Engineer: How does a nanobody grip a site where oily side chains lie beside charged groups and exposed backbone? The target is the inner membrane lipoprotein YiaD from Capnocytophaga ochracea.

Target sequence: MDRTYFKTGSDELTEGSEQQLKNIVAILKAYPKAAIRLGGYTDNTGSVEGNKKLSERRANSVLNKLVALGANKAQLSAQGYGAEHPLCPANDTPECKAKNRRIDIRLTAK

Starting nanobody, numbered sequentially rather than by an antibody scheme: DVQLVESGGGLVQPGGSLRLSCAASESISRFSDMAWYRQGPGEQRELVAVIIRGLPPYYADSVKGRFTISRDNAKNMVYLLMSNLRPEDTAVYYCNRLNRGPWGQGTQVTVSS

Here is the predicted structure of the unmutated complex.
Amino acid sequence: MDRTYFKTGSDELTEGSEQQLKNIVAILKAYPKAAIRLGGYTDNTGSVEGNKKLSERRANSVLNKLVALGANKAQLSAQGYGAEHPLCPANDTPECKAKNRRIDIRLTAK
Amino acid sequence: DVQLVESGGGLVQPGGSLRLSCAASESISRFSDMAWYRQGPGEQRELVAVIIRGLPPYYADSVKGRFTISRDNAKNMVYLLMSNLRPEDTAVYYCNRLNRGPWGQGTQVTVSS
């Protein structure tokens, strides 16, 4: 629910993800020395190179949405990891694959 | 997955205080953030406070000055000290890392005269 997830094969976010992004923007505005590192991930469908590119595009899409919501781009970074580090390693059911199609958000101090 | 167990809720009068606890199943010392959320009846879950390594704690405007988040890495605990409670603070309170699932069962706080 509160982790940022994508619809299959898309950079479109699930409905509940927008409120979490607004929470992130509020924190970044309150703390100019805070930074957010966005990591994009896919399920194991597709090629290694294709998944890396898709995951990076998804991470950048979230970065752009944060900027559109008012975040300072200088506080944000994005990287794609493709199918690495699956939350559901079996990658077998639609539910398992959906858990792997995510953006991890890590808050740090600069 | 980290399992999180919230406790310390209860019924309290307006103006009262409660201390909520969050016990984690794994060491929290490696986590850069821990947060409290709450969900009132018929409402969406909202962020209440975040404790962030290297930064002052963040609070939602509705609780600033009344709530204090803290962590005890040695005891593997996160706390929320709530003071000057109001009826609108009535909710189930959950702890988690920022932008993470899954959620525990939460702990009910009811502020009523």

Analyst: It has to cover nonpolar surface across helix and strand while leaving polar groups with partners. All structures and shifts in binding here come from computation, not measurement. Each variant alters the template, the best binder so far.

Engineer: What do N99Y and G101E do in CDR3?

Analyst: N99 hydrogen-bonds to target T4 and rests against I105, while G101 grazes target R3. The modelled interaction gets weaker. No reliable pose emerges, so contacts cannot explain the loss.

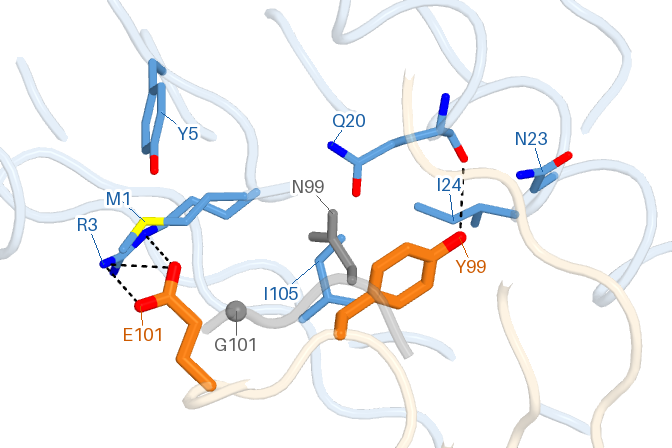
N99Y and G101E near target R3, Q20 and I105, with old side chains gray, new ones orange and target residues blue. Here and below, any dashes link polar atoms that lie close in one sampled model; the text counts only contacts that most of the models share.

Engineer: And L98Y, in the same loop?

Analyst: L98 sits against I24 and I27 on the target helix. Tyrosine makes the modelled interaction much weaker. Its placement is uncertain, but burying a hydroxyl among oily side chains may be costly.

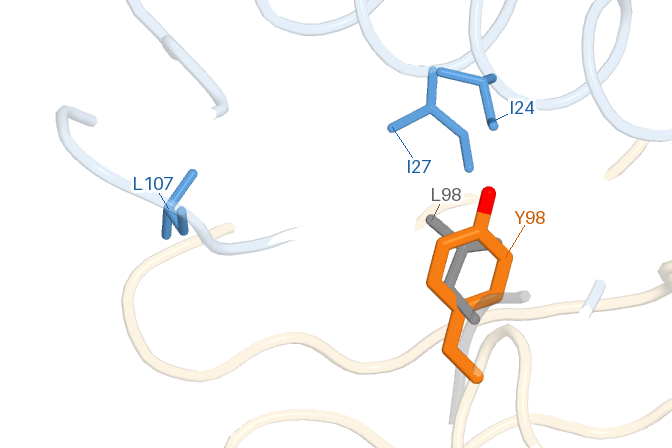
L98Y with target I24, I27 and L107.

Engineer: What about L98F together with D33E in CDR1?

Analyst: L98 has those helix contacts, and D33 only brushes target L107. The modelled interaction gets much stronger, and this becomes the template. F98 covers target Q20, I24 and I27, and its backbone hydrogen-bonds to Q20. E33 bonds to the backbone of target L107. The ring probably fills the nonpolar patch while the longer acid reaches the strand, though this variant cannot divide the credit.

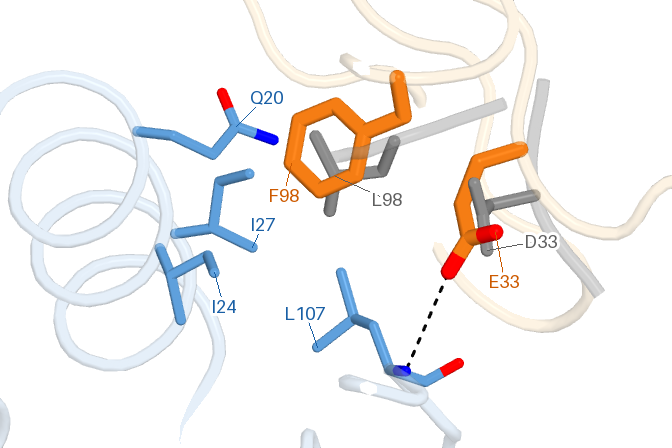
L98F and D33E with target Q20, I24, I27 and L107.

Engineer: How do G54P and P56N fare in CDR2?

Analyst: G54 lightly touches target A109; P56 lies against target Y31 and bonds to it through the backbone. The modelled interaction is far weaker, with no dependable pose. Adding one proline and removing another may reshape the loop.

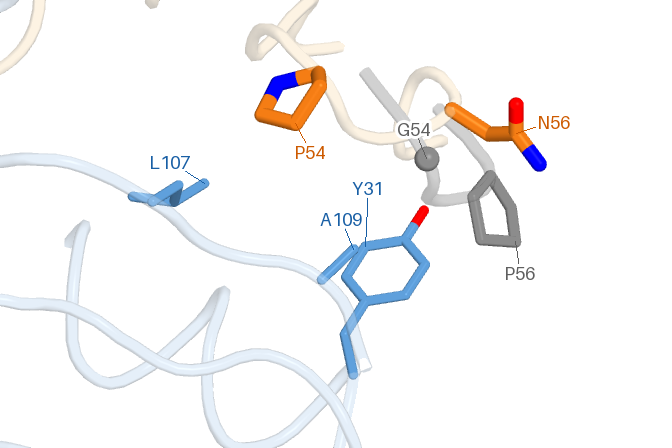
G54P and P56N with target Y31, L107 and A109.

Engineer: Suppose CDR3 takes N99S and R100Y.

Analyst: In this template, N99 touches target Q20, while R100 touches target D2 and bonds to the I105 backbone. The modelled interaction stays about the same, so the template stands. S99 now bonds to that backbone, and Y100 meets target M1 and D2 and bonds to Q20. The positions seem to trade roles evenly.

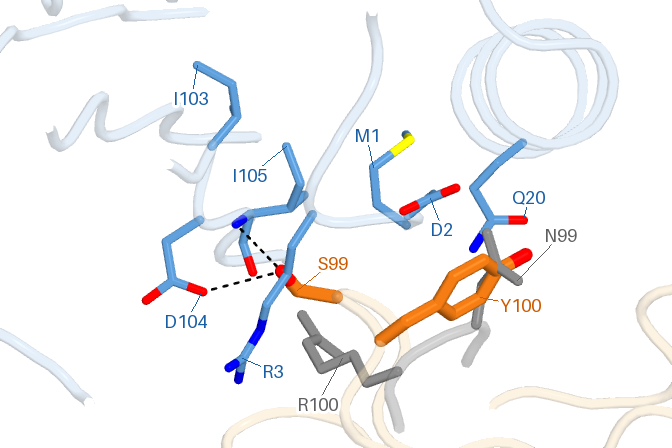
N99S and R100Y with target M1, D2, Q20 and I105.

Engineer: What does E33I do?

Analyst: E33 holds the backbone of target L107 by a hydrogen bond. With isoleucine, the modelled interaction gets much weaker. I33 still touches L107, but the binder shifts and its Y37 loses a bond to target Q20. A hydrocarbon side chain apparently cannot replace the polar anchor.

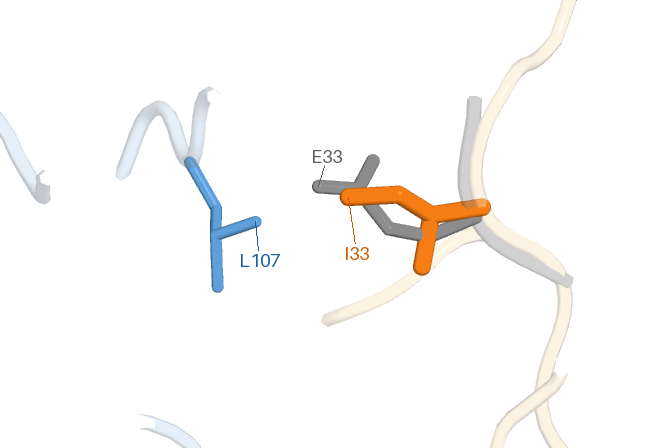
E33I beside target L107, with the old binder laid onto the new pose.

Engineer: And R100Q?

Analyst: R100 contacts target D2 and the I105 backbone. The modelled interaction gets stronger, and the change joins the template. Q100 keeps the I105 bond, nestles against that residue, and adds a bond from its own backbone to target R3. A shorter, neutral side chain may fit more easily near the target's positive R3 and R106.

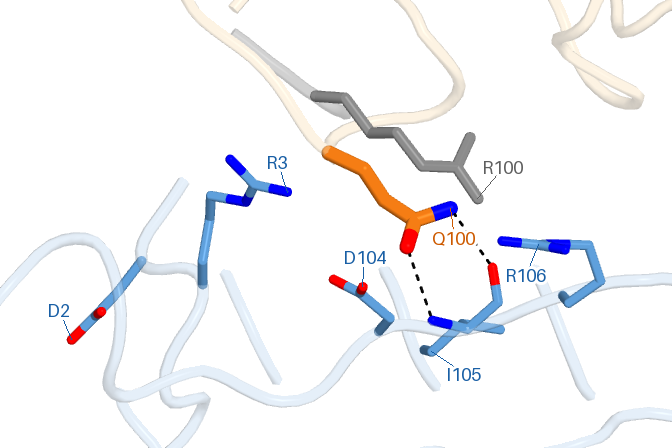
R100Q with target D2, R3, I105 and R106.

Engineer: What happens with the charge reversal R97E?

Analyst: R97 sits near target R3, another positive charge. The reversal leaves the modelled interaction far weaker, without a trustworthy pose. Simple charge pairing suggests the opposite, so perhaps the arginine supports the binder's own loop.

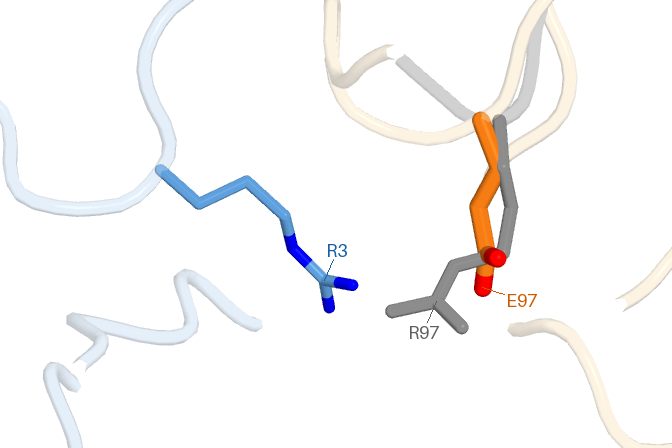
R97E near target R3, with the variant laid onto the earlier design's pose.

Engineer: What if F98L restores the starting leucine?

Analyst: F98 now spans target Q20, I24, I27 and L107. The modelled interaction becomes much weaker. Leucine retains only I27 and L107, and the pose moves. This isolates phenylalanine's contribution, probably its broad nonpolar face.

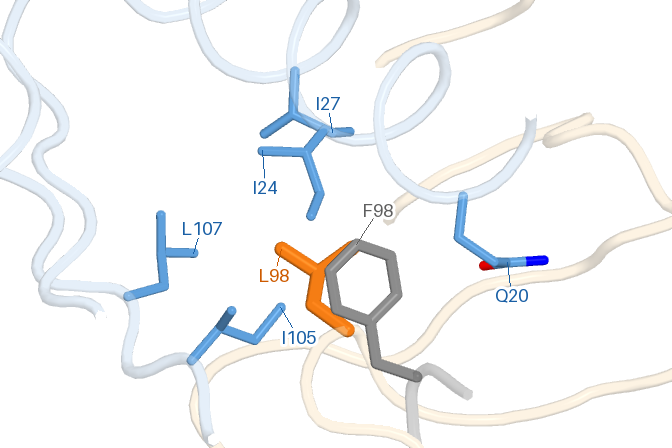
F98L with target Q20, I24, I27 and L107.

Engineer: How about I52F in CDR2?

Analyst: I52 leans on target L107. A much weaker modelled interaction follows. F52 also reaches target I27 and Y31, but the binder shifts, and its S32 and E33 lose their bonds to the L107 backbone. The extra bulk seems to pry CDR1 off the strand.

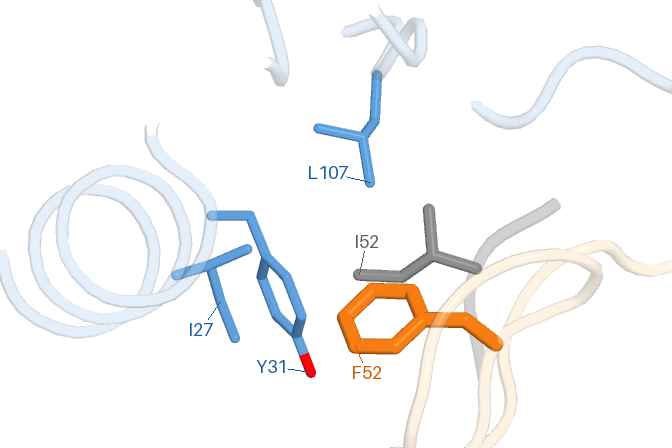
I52F with target I27, Y31 and L107.

Engineer: And G54A?

Analyst: G54 skims target A109. Adding the methyl makes the modelled interaction far weaker. Alanine touches A109 just as lightly, while binder E33 loses target L107 and binder Y37 loses its bond to target Q20. The loop may need a backbone shape that glycine adopts more readily.

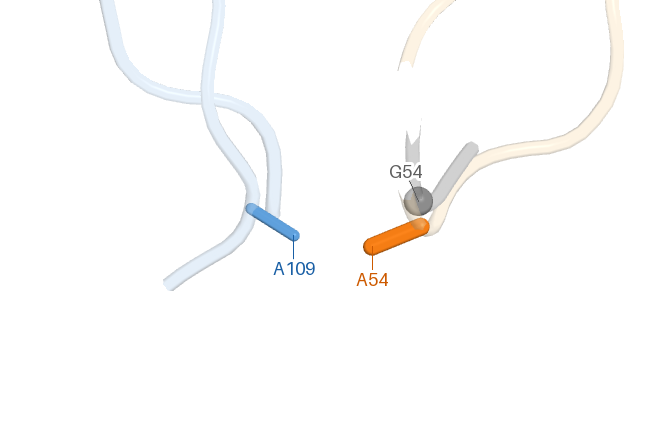
G54A beside target A109.

Engineer: What comes of L55H with Y58T?

Analyst: L55 covers target Y31, A34 and A109, and Y58 covers target A26, I27, A30 and Y31. The modelled interaction gets much weaker, and the pose is unresolved. Both changes plausibly reduce nonpolar coverage, but neither can be singled out.

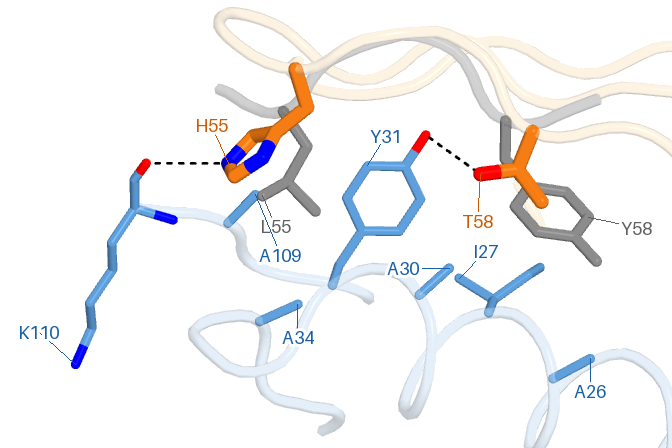
L55H and Y58T with target A26, I27, A30, Y31, A34 and A109.

Engineer: And Y58K with Q100G?

Analyst: Y58 lies along the target helix, while Q100 bonds to target R3 and I105. Here the modelled interaction is far weaker. In a shifted pose, K58 keeps target A30 and Y31 but loses A26 and I27, and G100 scarcely reaches target M1 and R3. Losses in either loop could be responsible.

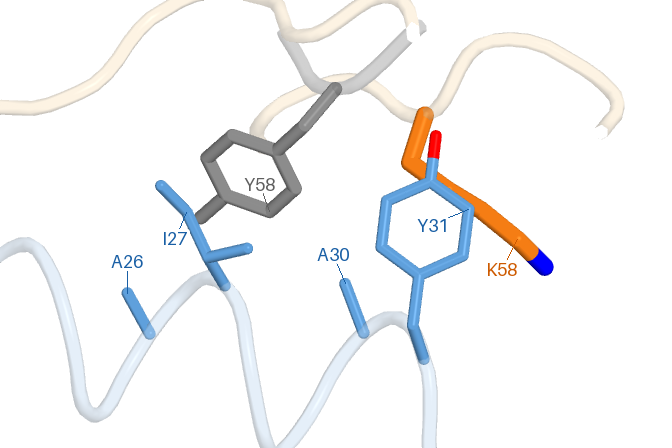
Y58K with target A26, I27, A30 and Y31.

Engineer: What about F31I in CDR1?

Analyst: Binder F31 has no persistent target contact. The modelled interaction gets much weaker. Isoleucine has none either, but the salt bridge from binder D1 to target R3 disappears, as does binder F98's packing against target Q20. Direct contacts offer no explanation; the ring may brace the binder's loops.

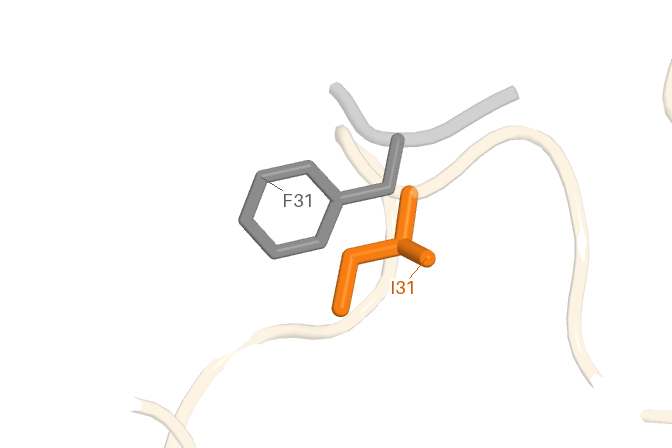
F31I, with no target residue close enough to be drawn.

Engineer: How does P56M fare?

Analyst: P56 meets target Y31 through both its ring and its backbone. Methionine gives a far weaker modelled interaction. The backbone bond survives, but the packing goes, along with binder E33's bond to target L107. Proline's rigidity probably helps seat the loop.

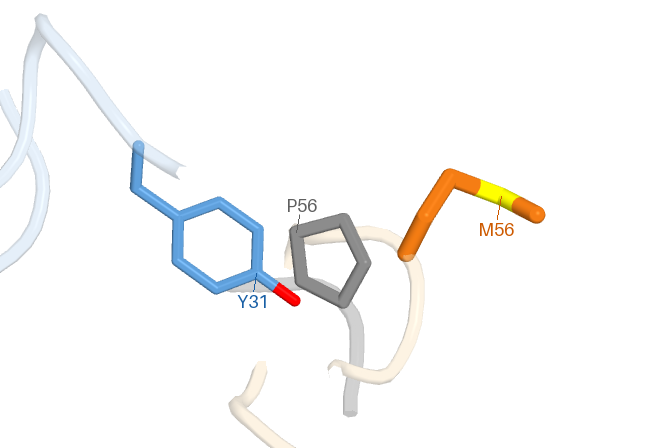
P56M beside target Y31.

Engineer: Suppose P57D and Y58D come together.

Analyst: The P57 backbone bonds to target Y31, and Y58 covers the adjoining helix surface. The modelled interaction turns much weaker. No pose is convincing, but two acids would likely pay heavily to shed water against this mostly nonpolar patch.

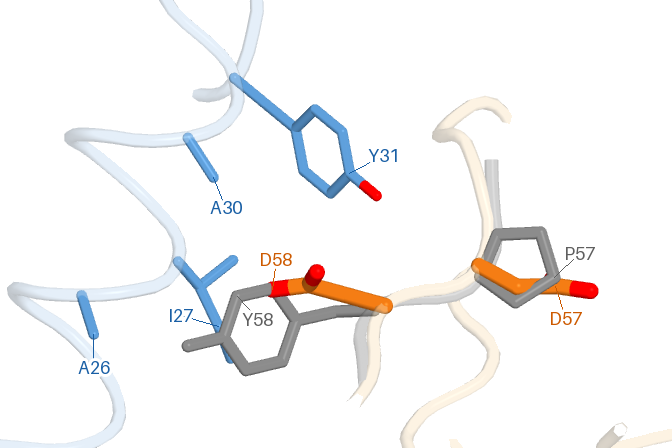
P57D and Y58D near target A26, I27, A30 and Y31, with the variant laid onto the earlier design's pose.

Engineer: And Y58D paired with I52V?

Analyst: Y58 has those helix contacts, and I52 touches target L107. Again the modelled interaction is far weaker, with no settled pose. Both changes remove nonpolar surface, so either might account for it.

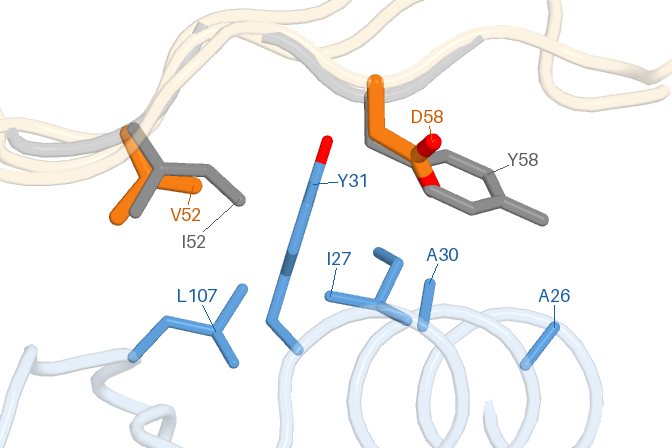
I52V and Y58D near target I27, Y31 and L107, with the variant laid onto the earlier design's pose.

Engineer: What does I52V do alone?

Analyst: It trims one carbon from the side chain against target L107. The modelled interaction gets much weaker, so the preceding loss cannot be pinned on Y58D. V52 touches target L107 and T108, but binder E33 stops packing against L107, and binder L55 leaves target Y31. Since phenylalanine also loses ground, this position seems to need a close fit in size.

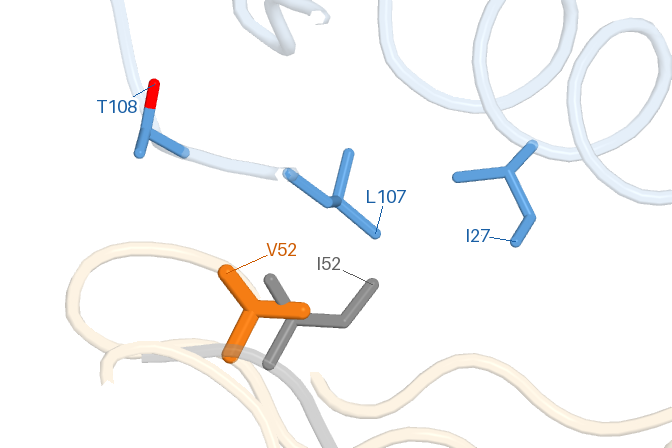
I52V with target I27, L107 and T108.

Engineer: Which design comes out best overall?

Analyst: The template carrying D33E, L98F and R100Q. Its modelled interaction is much stronger than the starting design's, and its interface is confidently predicted.

Final sequence: DVQLVESGGGLVQPGGSLRLSCAASESISRFSEMAWYRQGPGEQRELVAVIIRGLPPYYADSVKGRFTISRDNAKNMVYLLMSNLRPEDTAVYYCNRFNQGPWGQGTQVTVSS

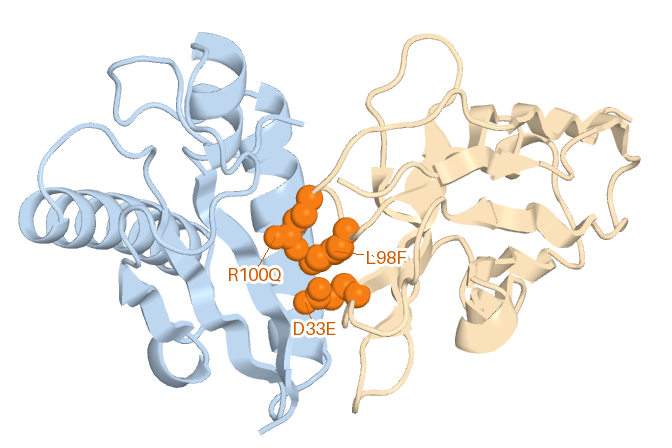
The whole final complex, with the target pale blue, the binder pale orange and side chains that differ from the start as orange spheres.

Engineer: So what does this target want from a binder?

Analyst: The predictions favor nonpolar packing secured by hydrogen bonds to the target strand. On the binder, that means phenylalanine at 98 over target I24 and I27, glutamate at 33 reaching the backbone of target L107, and neutral glutamine at 100 bonding to target R3 and I105.

In CDR2, they favor isoleucine at 52, glycine at 54 and proline at 56. Keeping binder L55, P57 and Y58 around target Y31 also looks preferable, though that evidence comes only from paired changes.

They disfavor a hydroxyl or a smaller side chain at binder position 98, resizing 52, and replacing the hydrogen bond at 33 with packing alone. They also favor retaining binder F31 and R97, whose apparent importance is not visible in their target contacts.